# Side-chain substitutions in a minibinder against the NrdR ATP-cone domain

The target is the ATP-cone domain of the transcriptional repressor NrdR from Lacticaseibacillus casei.

Target sequence: LLVIKKNGTREEFNREKILKGLIRAAEKRPVTMEQMQSIVDSVENQLRAIGENEVSSQAIGEFVMSKLADVDDVAYIRFASVYRQFKDMSV

Starting binder sequence: SEEEAEDRLLMRMLSDLIRSVKAYRAGWRAEFARTGTGHARNFIAFNEQIIRIAEKLLGALQAKMAQ

Computed backbone of the complex, before any changes:
């Protein structure tokens, strides 16, 4: 599974990058490592269920945020502030 | 206190994020008006959810600080 970065380059899907982003977003929040690992598992499963070889980094961020919104609102907002890439597709 | 300092930093972050995301939403609304694409519609909805949650949290923090 390849991730298409905003600049068009490709890299292998790396669940550890997602997990590290969640840990940072959930700093000092009541979010357990188990909850964060469950989010990563759900996102990975959802991406693989689509069956495509490539996925945009923006789509990954959206899947993570949809799961995180159900867990902790503050962590959700912190994650959004790091992974917001909302405008570049229209330029 | 440490909690108050953290709350003030979060309020500043929320205010900045709301302003930034509203600007992005305006851009995507203009894109949707021009193209009608599902991509543009999805990004509008995505940004609206961020704004909704951020404004809810900011309001709660403002009410807390007013006590």
């Amino acid at each position: 599974l390849l991730v298409i970065k905003k600049n068009g380059t490709r890299e292998e899907f790396n669940r550890e990058k997602i997990l590290k982003g969640l840990i940072r977003a959930a700093e000092k929040r009541p979010v357990t490592m188990e909850q964060m690992q469950s989010i990563v598992d759900s996102v990975e499963n959802q991406l693989r269920a689509i069956g495509e070889n490539e996925v945009s980094s923006q789509a990954i961020g959206e899947f993570v945020m949809s799961k995180l919104a159900d867990v902790d609102d503050v962590a959700y907002i912190r994650f959004a502030s790091v992974y917001r890439q909302f405008k570049d597709m229209s330029v | 206190s440490e909690e108050e300092a953290e709350d003030r930093l979060l309020m500043r972050m929320l205010s900045d994020l709301i302003r930034s995301v509203k600007a992005y939403r305006a851009g995507w609304r203009a894109e949707f008006a021009r193209t009608g694409t599902g991509h543009a519609r999805n990004f509008i909805a995505f940004n609206e959810q961020i704004i909704r949650i951020a404004e809810k949290l900011l309001g709660a923090l403002q009410a807390k600080m007013a006590q």

All structures and mutational effects described here come from computation, not from experiment.

## I53L

The mutation I53L, in helix 2 of the binder, makes predicted binding much weaker than in the starting design. The original isoleucine rests against the target's D73, Y76 and I77, whereas the leucine variant cannot be placed reliably on the target. Since the two side chains share their size and hydrophobicity, the site probably discriminates by shape, preferring a branch next to the backbone. The starting design remains the running best.

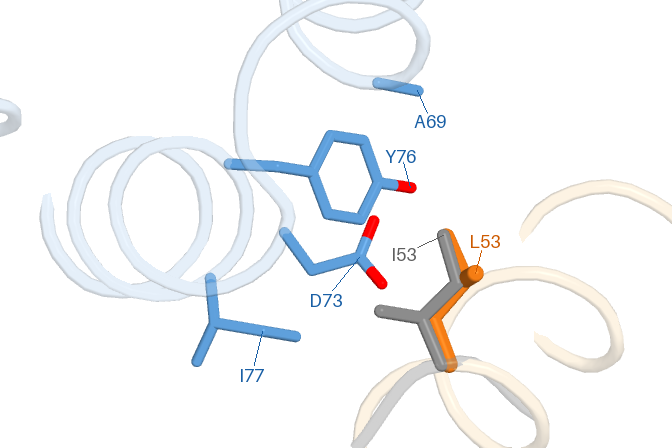
I53L laid onto the earlier pose, with the old side chain in gray, the new one in orange, and target residues A69, D73, Y76 and I77 in blue. Each close-up shows one of several predicted models, with close polar atoms joined by dashes; some don't hold up in repeat predictions, and the text doesn't count them.

## Y24W and L57K

Combining Y24W in helix 1 with L57K in helix 2 brings a large predicted loss. In the running best, Y24 lies against the target's R84 and K87, and L57 against its D73 and V74. The variant has no well-defined binding mode. The bulkier ring may crowd the interface, or lysine may be a poor neighbor for V74, but the two effects cannot be separated. Neither mutation is kept.

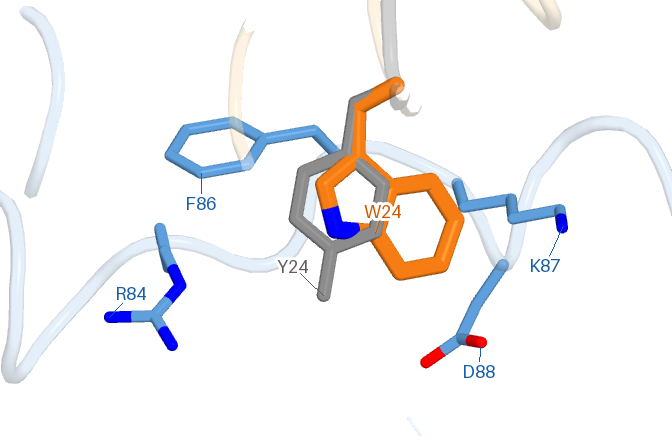
Y24W superimposed on the earlier pose, with target residues R84, F86, K87 and D88.

## I53Y

With I53Y, predicted affinity falls sharply. No dependable arrangement of the complex emerges to replace the isoleucine's fit against target residues D73, Y76 and I77. A site that does not accommodate leucine plausibly has no room for a broad, rigid phenol ring either, and isoleucine stays.

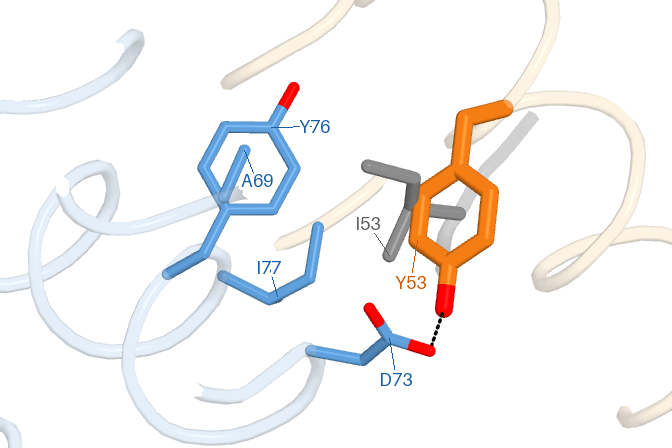
I53Y beside target residues A69, D73, Y76 and I77.

## E2V

Near the beginning of helix 1, E2V leaves predicted binding essentially unchanged. The glutamate only grazes the target's K28, and valine finds no lasting partner. The binder's M13 also loses contact with target I77, at no evident net cost. The charge at this peripheral position appears to contribute little, and the mutation is not adopted.

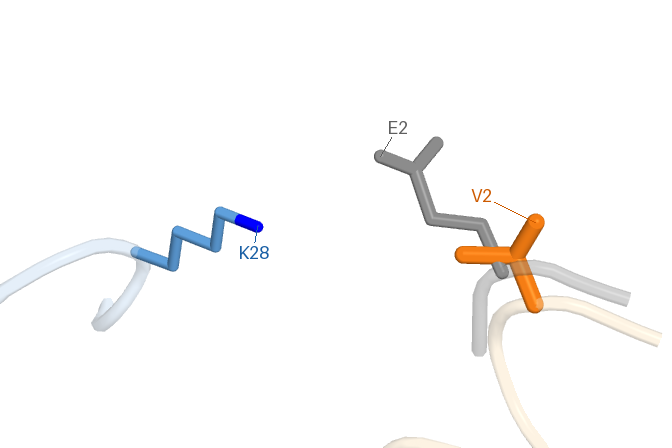
E2V shown with target residue K28.

## I53H

I53H is computed to be strongly unfavorable. It puts a flat, polar imidazole where isoleucine meets the target's D73, Y76 and I77, and the binder's placement again becomes uncertain. Together with leucine and tyrosine, histidine suggests that this site needs a nonpolar side chain of a particular shape. The running best is unchanged.

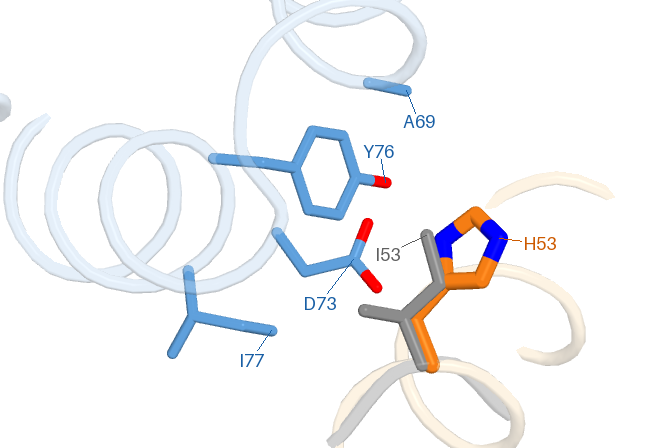
I53H overlaid on the earlier pose, with target residues A69, D73, Y76 and I77.

## F46K

Predicted affinity holds about level with F46K, in helix 2. Phenylalanine covers the target's E62, M65 and F86. Lysine retains only the contact with E62 but adds a salt bridge to it, so the ion pair may compensate for the nonpolar packing given up. With no net advantage, the mutation is left behind.

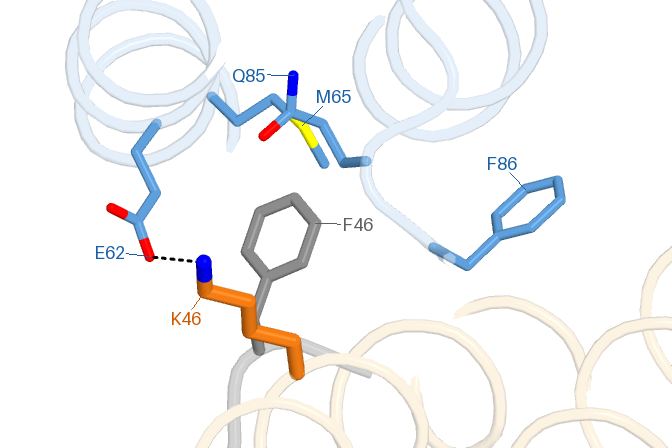
F46K among target residues E62, M65, Q85 and F86.

## E31P

The helix 1 mutation E31P is computed to be roughly neutral. Neither residue engages the target consistently, although the binder shifts and its W28 parts from target M89. Proline lacks the backbone hydrogen-bond donor that a helix normally uses, which might account for the movement. Glutamate is retained.

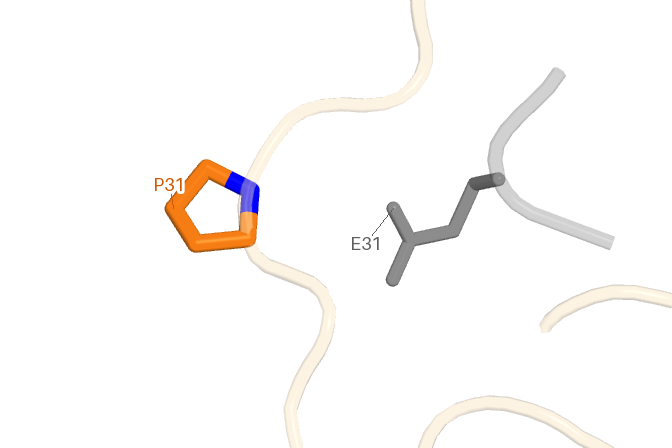
E31P with the old binder laid onto the new pose and no target residue near enough to draw.

## W28L

W28L, also in helix 1, gives neither a clear predicted gain nor a loss. Tryptophan leans on the target's F86 and M89, while the smaller leucine makes no persistent contact. That aromatic packing therefore seems dispensable: a large side chain can touch the target without being an anchor. The starting design is still the running best.

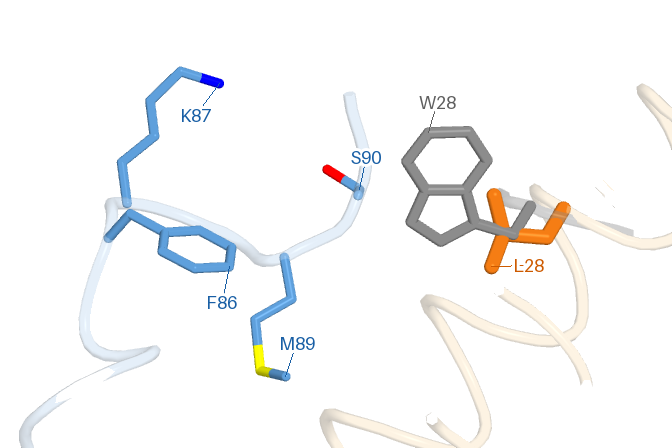
W28L with target residues F86, K87, M89 and S90.

## L17H

Predicted binding is far weaker with L17H, in the middle of helix 1. Leucine spans the target's I77 and R84, and the histidine variant yields no trustworthy model of the complex. A likely reason is the cost of burying polar ring nitrogens against a hydrocarbon side chain such as I77. Leucine is kept.

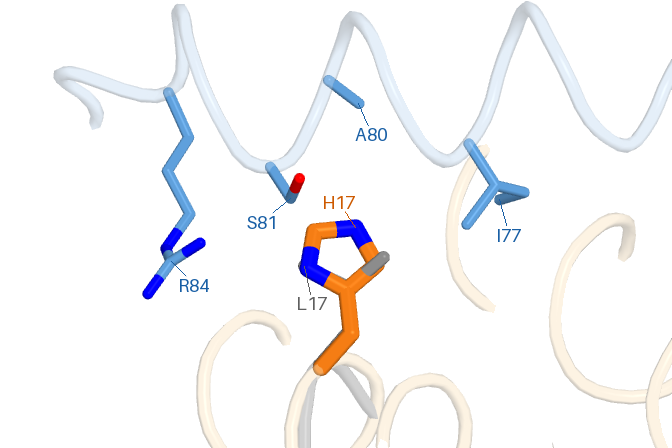
L17H placed on the earlier pose, with target residues I77, A80, S81 and R84.

## F43Q

The helix 2 mutation F43Q produces a large predicted gain. Phenylalanine sits against the target's M89, whereas glutamine changes partners and hydrogen bonds to its E62. An amide can donate a hydrogen bond to a carboxylate, which a phenyl ring cannot do, and this directional contact probably serves the position better than the old packing. The F43Q variant becomes the running best.

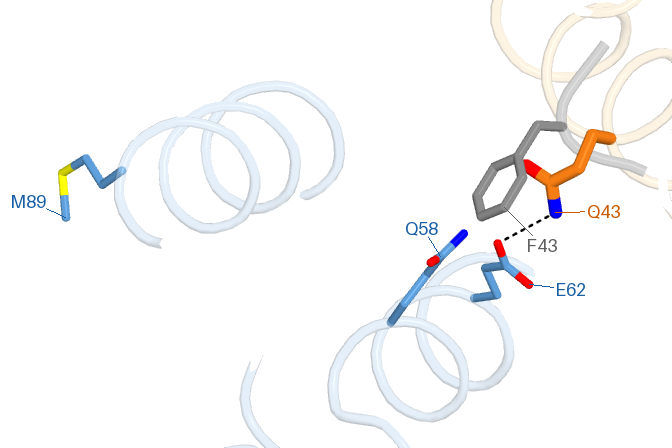
F43Q with target residues Q58, E62 and M89.

## S20D

Added to the F43Q design, S20D in helix 1 has little effect on predicted affinity. Serine has no regular target partner here, and aspartate merely brushes the target's R84. Elsewhere, binder F46 picks up target Y83. The opposite charges form no salt bridge, which may be why the acid brings no benefit. It is not carried forward.

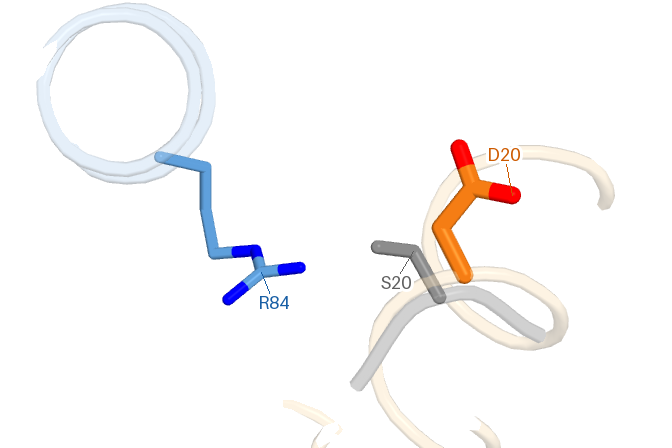
S20D near target residue R84.

## Y24A

Predicted affinity rises with Y24A. The tyrosine lies against the target's R84, which alanine hardly reaches, but the binder's V21, one helical turn away, now meets that arginine. Removing the ring may let helix 1 settle more comfortably around R84. This reading is consistent with the earlier Y24W variant, although that carried a second mutation. Y24A joins F43Q in the running best.

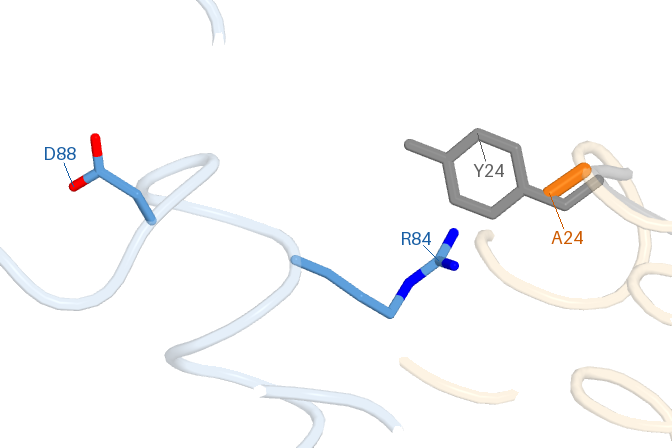
Y24A with target residues R84 and D88.

## A24L and I53H

Together, A24L and I53H are computed to be highly unfavorable. Leucine reaches the target's D88, where alanine only skimmed its R84, and histidine keeps target Y76 while giving up D73 and I77. The binder's Q43 and F46 gain contacts with R84, but its V21 loses that arginine, its I50 leaves Y76, and its K56 no longer forms a salt bridge with D73.

Histidine is the likelier cause, given its effect alone, though renewed bulk at position 24 may contribute. Both mutations are discarded.

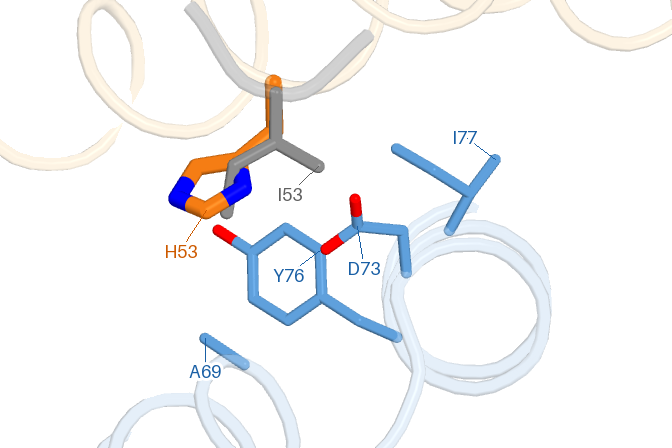
I53H in the double variant, with target residues A69, D73, Y76 and I77.

## F46L

F46L leaves predicted binding about where it was. Leucine touches the same target residues as phenylalanine does in the running best: E62, M65 and Y83. Nearby, binder Q49 gains target Y76 and binder I50 trades target M65 for A80, while binder M13 loses target R78. Aromaticity appears unnecessary at position 46, but the running best keeps its phenylalanine.

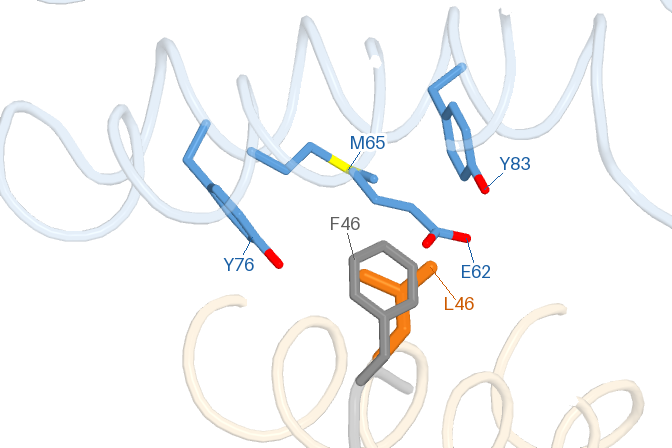
F46L among target residues E62, M65, Y76 and Y83.

## V21S and L57N

With V21S in helix 1 and L57N in helix 2, predicted binding is stronger. Serine replaces valine's packing against target R84 with a hydrogen bond. Where leucine met the target's D73 and V74, asparagine hydrogen bonds to D73 and nestles against both D73 and I77. The binder's L17 and S20 also gain contacts with target A80 and R84, respectively, while its L10 leaves V74.

Each mutation gives a charged target residue a polar partner, a plausible source of the gain, but neither is tested alone. Both enter the running best.

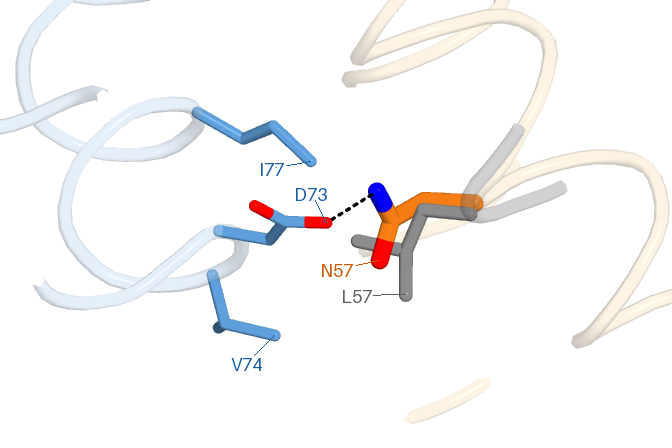
L57N with target residues D73, V74 and I77.

## L17M and F46Y

The pair L17M and F46Y gives a predicted loss. Methionine preserves leucine's contacts with target I77 and A80 and extends to S81. Tyrosine holds target M65 but loses E62 and Y83. Binder L10 regains target V74, while the binder's M13, S20 and I50 separate from target S81, R84 and M65, respectively. The longer side chains may disturb their neighbors' fit, though the share of each is unknown. Neither is retained.

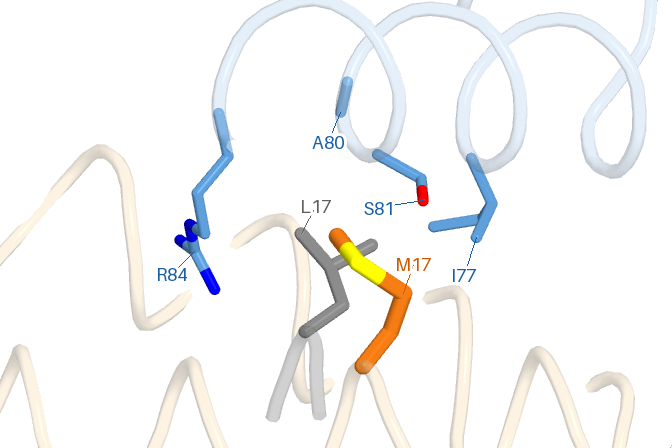
L17M with target residues I77, A80, S81 and R84.

## S20D and F46Q

When S20D is combined with F46Q, predicted affinity falls steeply. Serine now rests against target R84, which aspartate scarcely touches. Glutamine hydrogen bonds to the target's K87 but abandons the E62, M65 and Y83 surface. Binder I50 also loses target M65, and binder N57 loses its packing against target D73.

The earlier neutrality of S20D points toward glutamine, which has neither leucine's packing nor lysine's salt bridge. However, the surroundings of position 20 have since changed, so either mutation could matter. The running best stands.

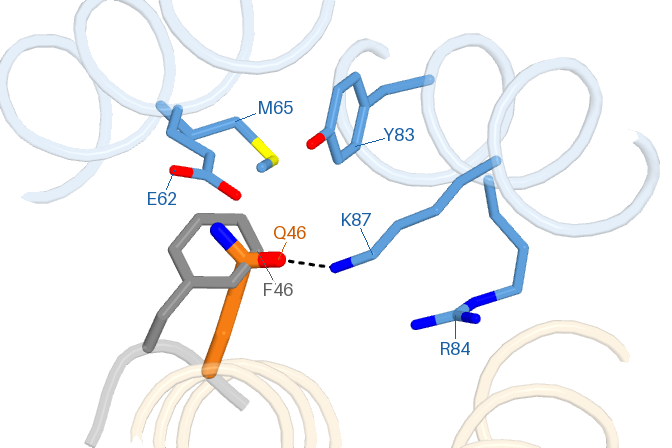
F46Q with target residues E62, M65, Y83, R84 and K87.

## N47L

N47L, in helix 2, makes predicted binding much weaker. Asparagine hydrogen bonds to the target's R84, whereas the similarly sized leucine cannot and makes only a glancing contact. The binder's S20 and S21 lose their hold on R84 too, and a restored contact between binder L10 and target V74 does not compensate. N47 may position the arginine for its partners on helix 1. The mutation is not kept.

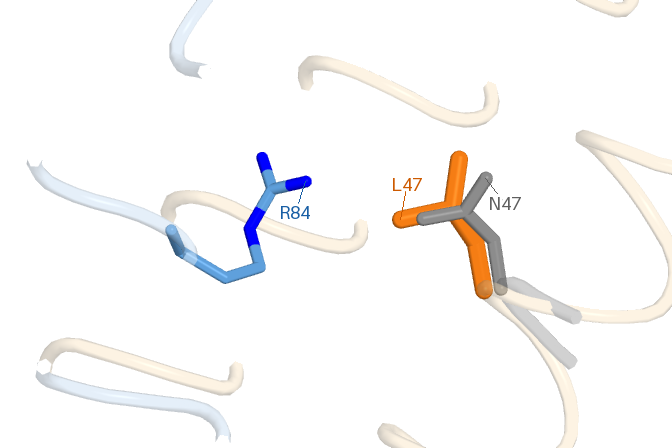
N47L beside target residue R84.

## The resulting design

The overall best carries V21S, Y24A, F43Q and L57N. Its predicted binding is much stronger than that of the starting design, and its interface is modelled with confidence.

Final binder sequence: SEEEAEDRLLMRMLSDLIRSSKAARAGWRAEFARTGTGHARNQIAFNEQIIRIAEKNLGALQAKMAQ

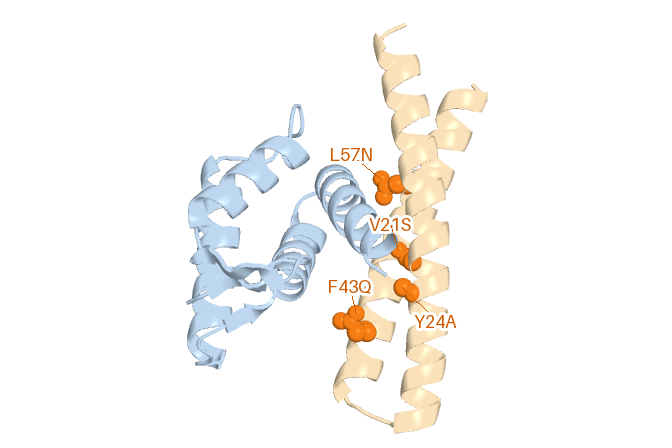
The whole final complex, with the target in pale blue, the binder in pale orange, and side chains that differ from the start as orange spheres.

## What the target wants from a binder

The predictions favor a closely fitted nonpolar center around the target's Y76 and I77. The binder's M13, L14, L17 and I53 gather on I77, and its I50 spans target M65 and Y76. Position 53 is best left as isoleucine, since even leucine brings a large predicted loss, and position 17 suits leucine far better than histidine.

Around that center, the predictions favor polar partners for the target's charged residues. Target E62 takes a hydrogen bond from binder Q43, target D73 pairs with binder K56 and N57, and target K28 forms a salt bridge with binder E6. The target's R84 is best served by compact, neutral side chains: the binder's N47 and S21 supply hydrogen bonds, its S20 lies alongside, and alanine at position 24 appears to leave room.

Binder position 46 accepts phenylalanine, leucine or a lysine paired with target E62, while the changes tried at positions 2, 28 and 31 make little computed difference. The predictions argue against reshaping I53, placing a polar ring in the nonpolar center, restoring the aromatic side chains at positions 24 and 43, or replacing the amide of N47 with hydrocarbon.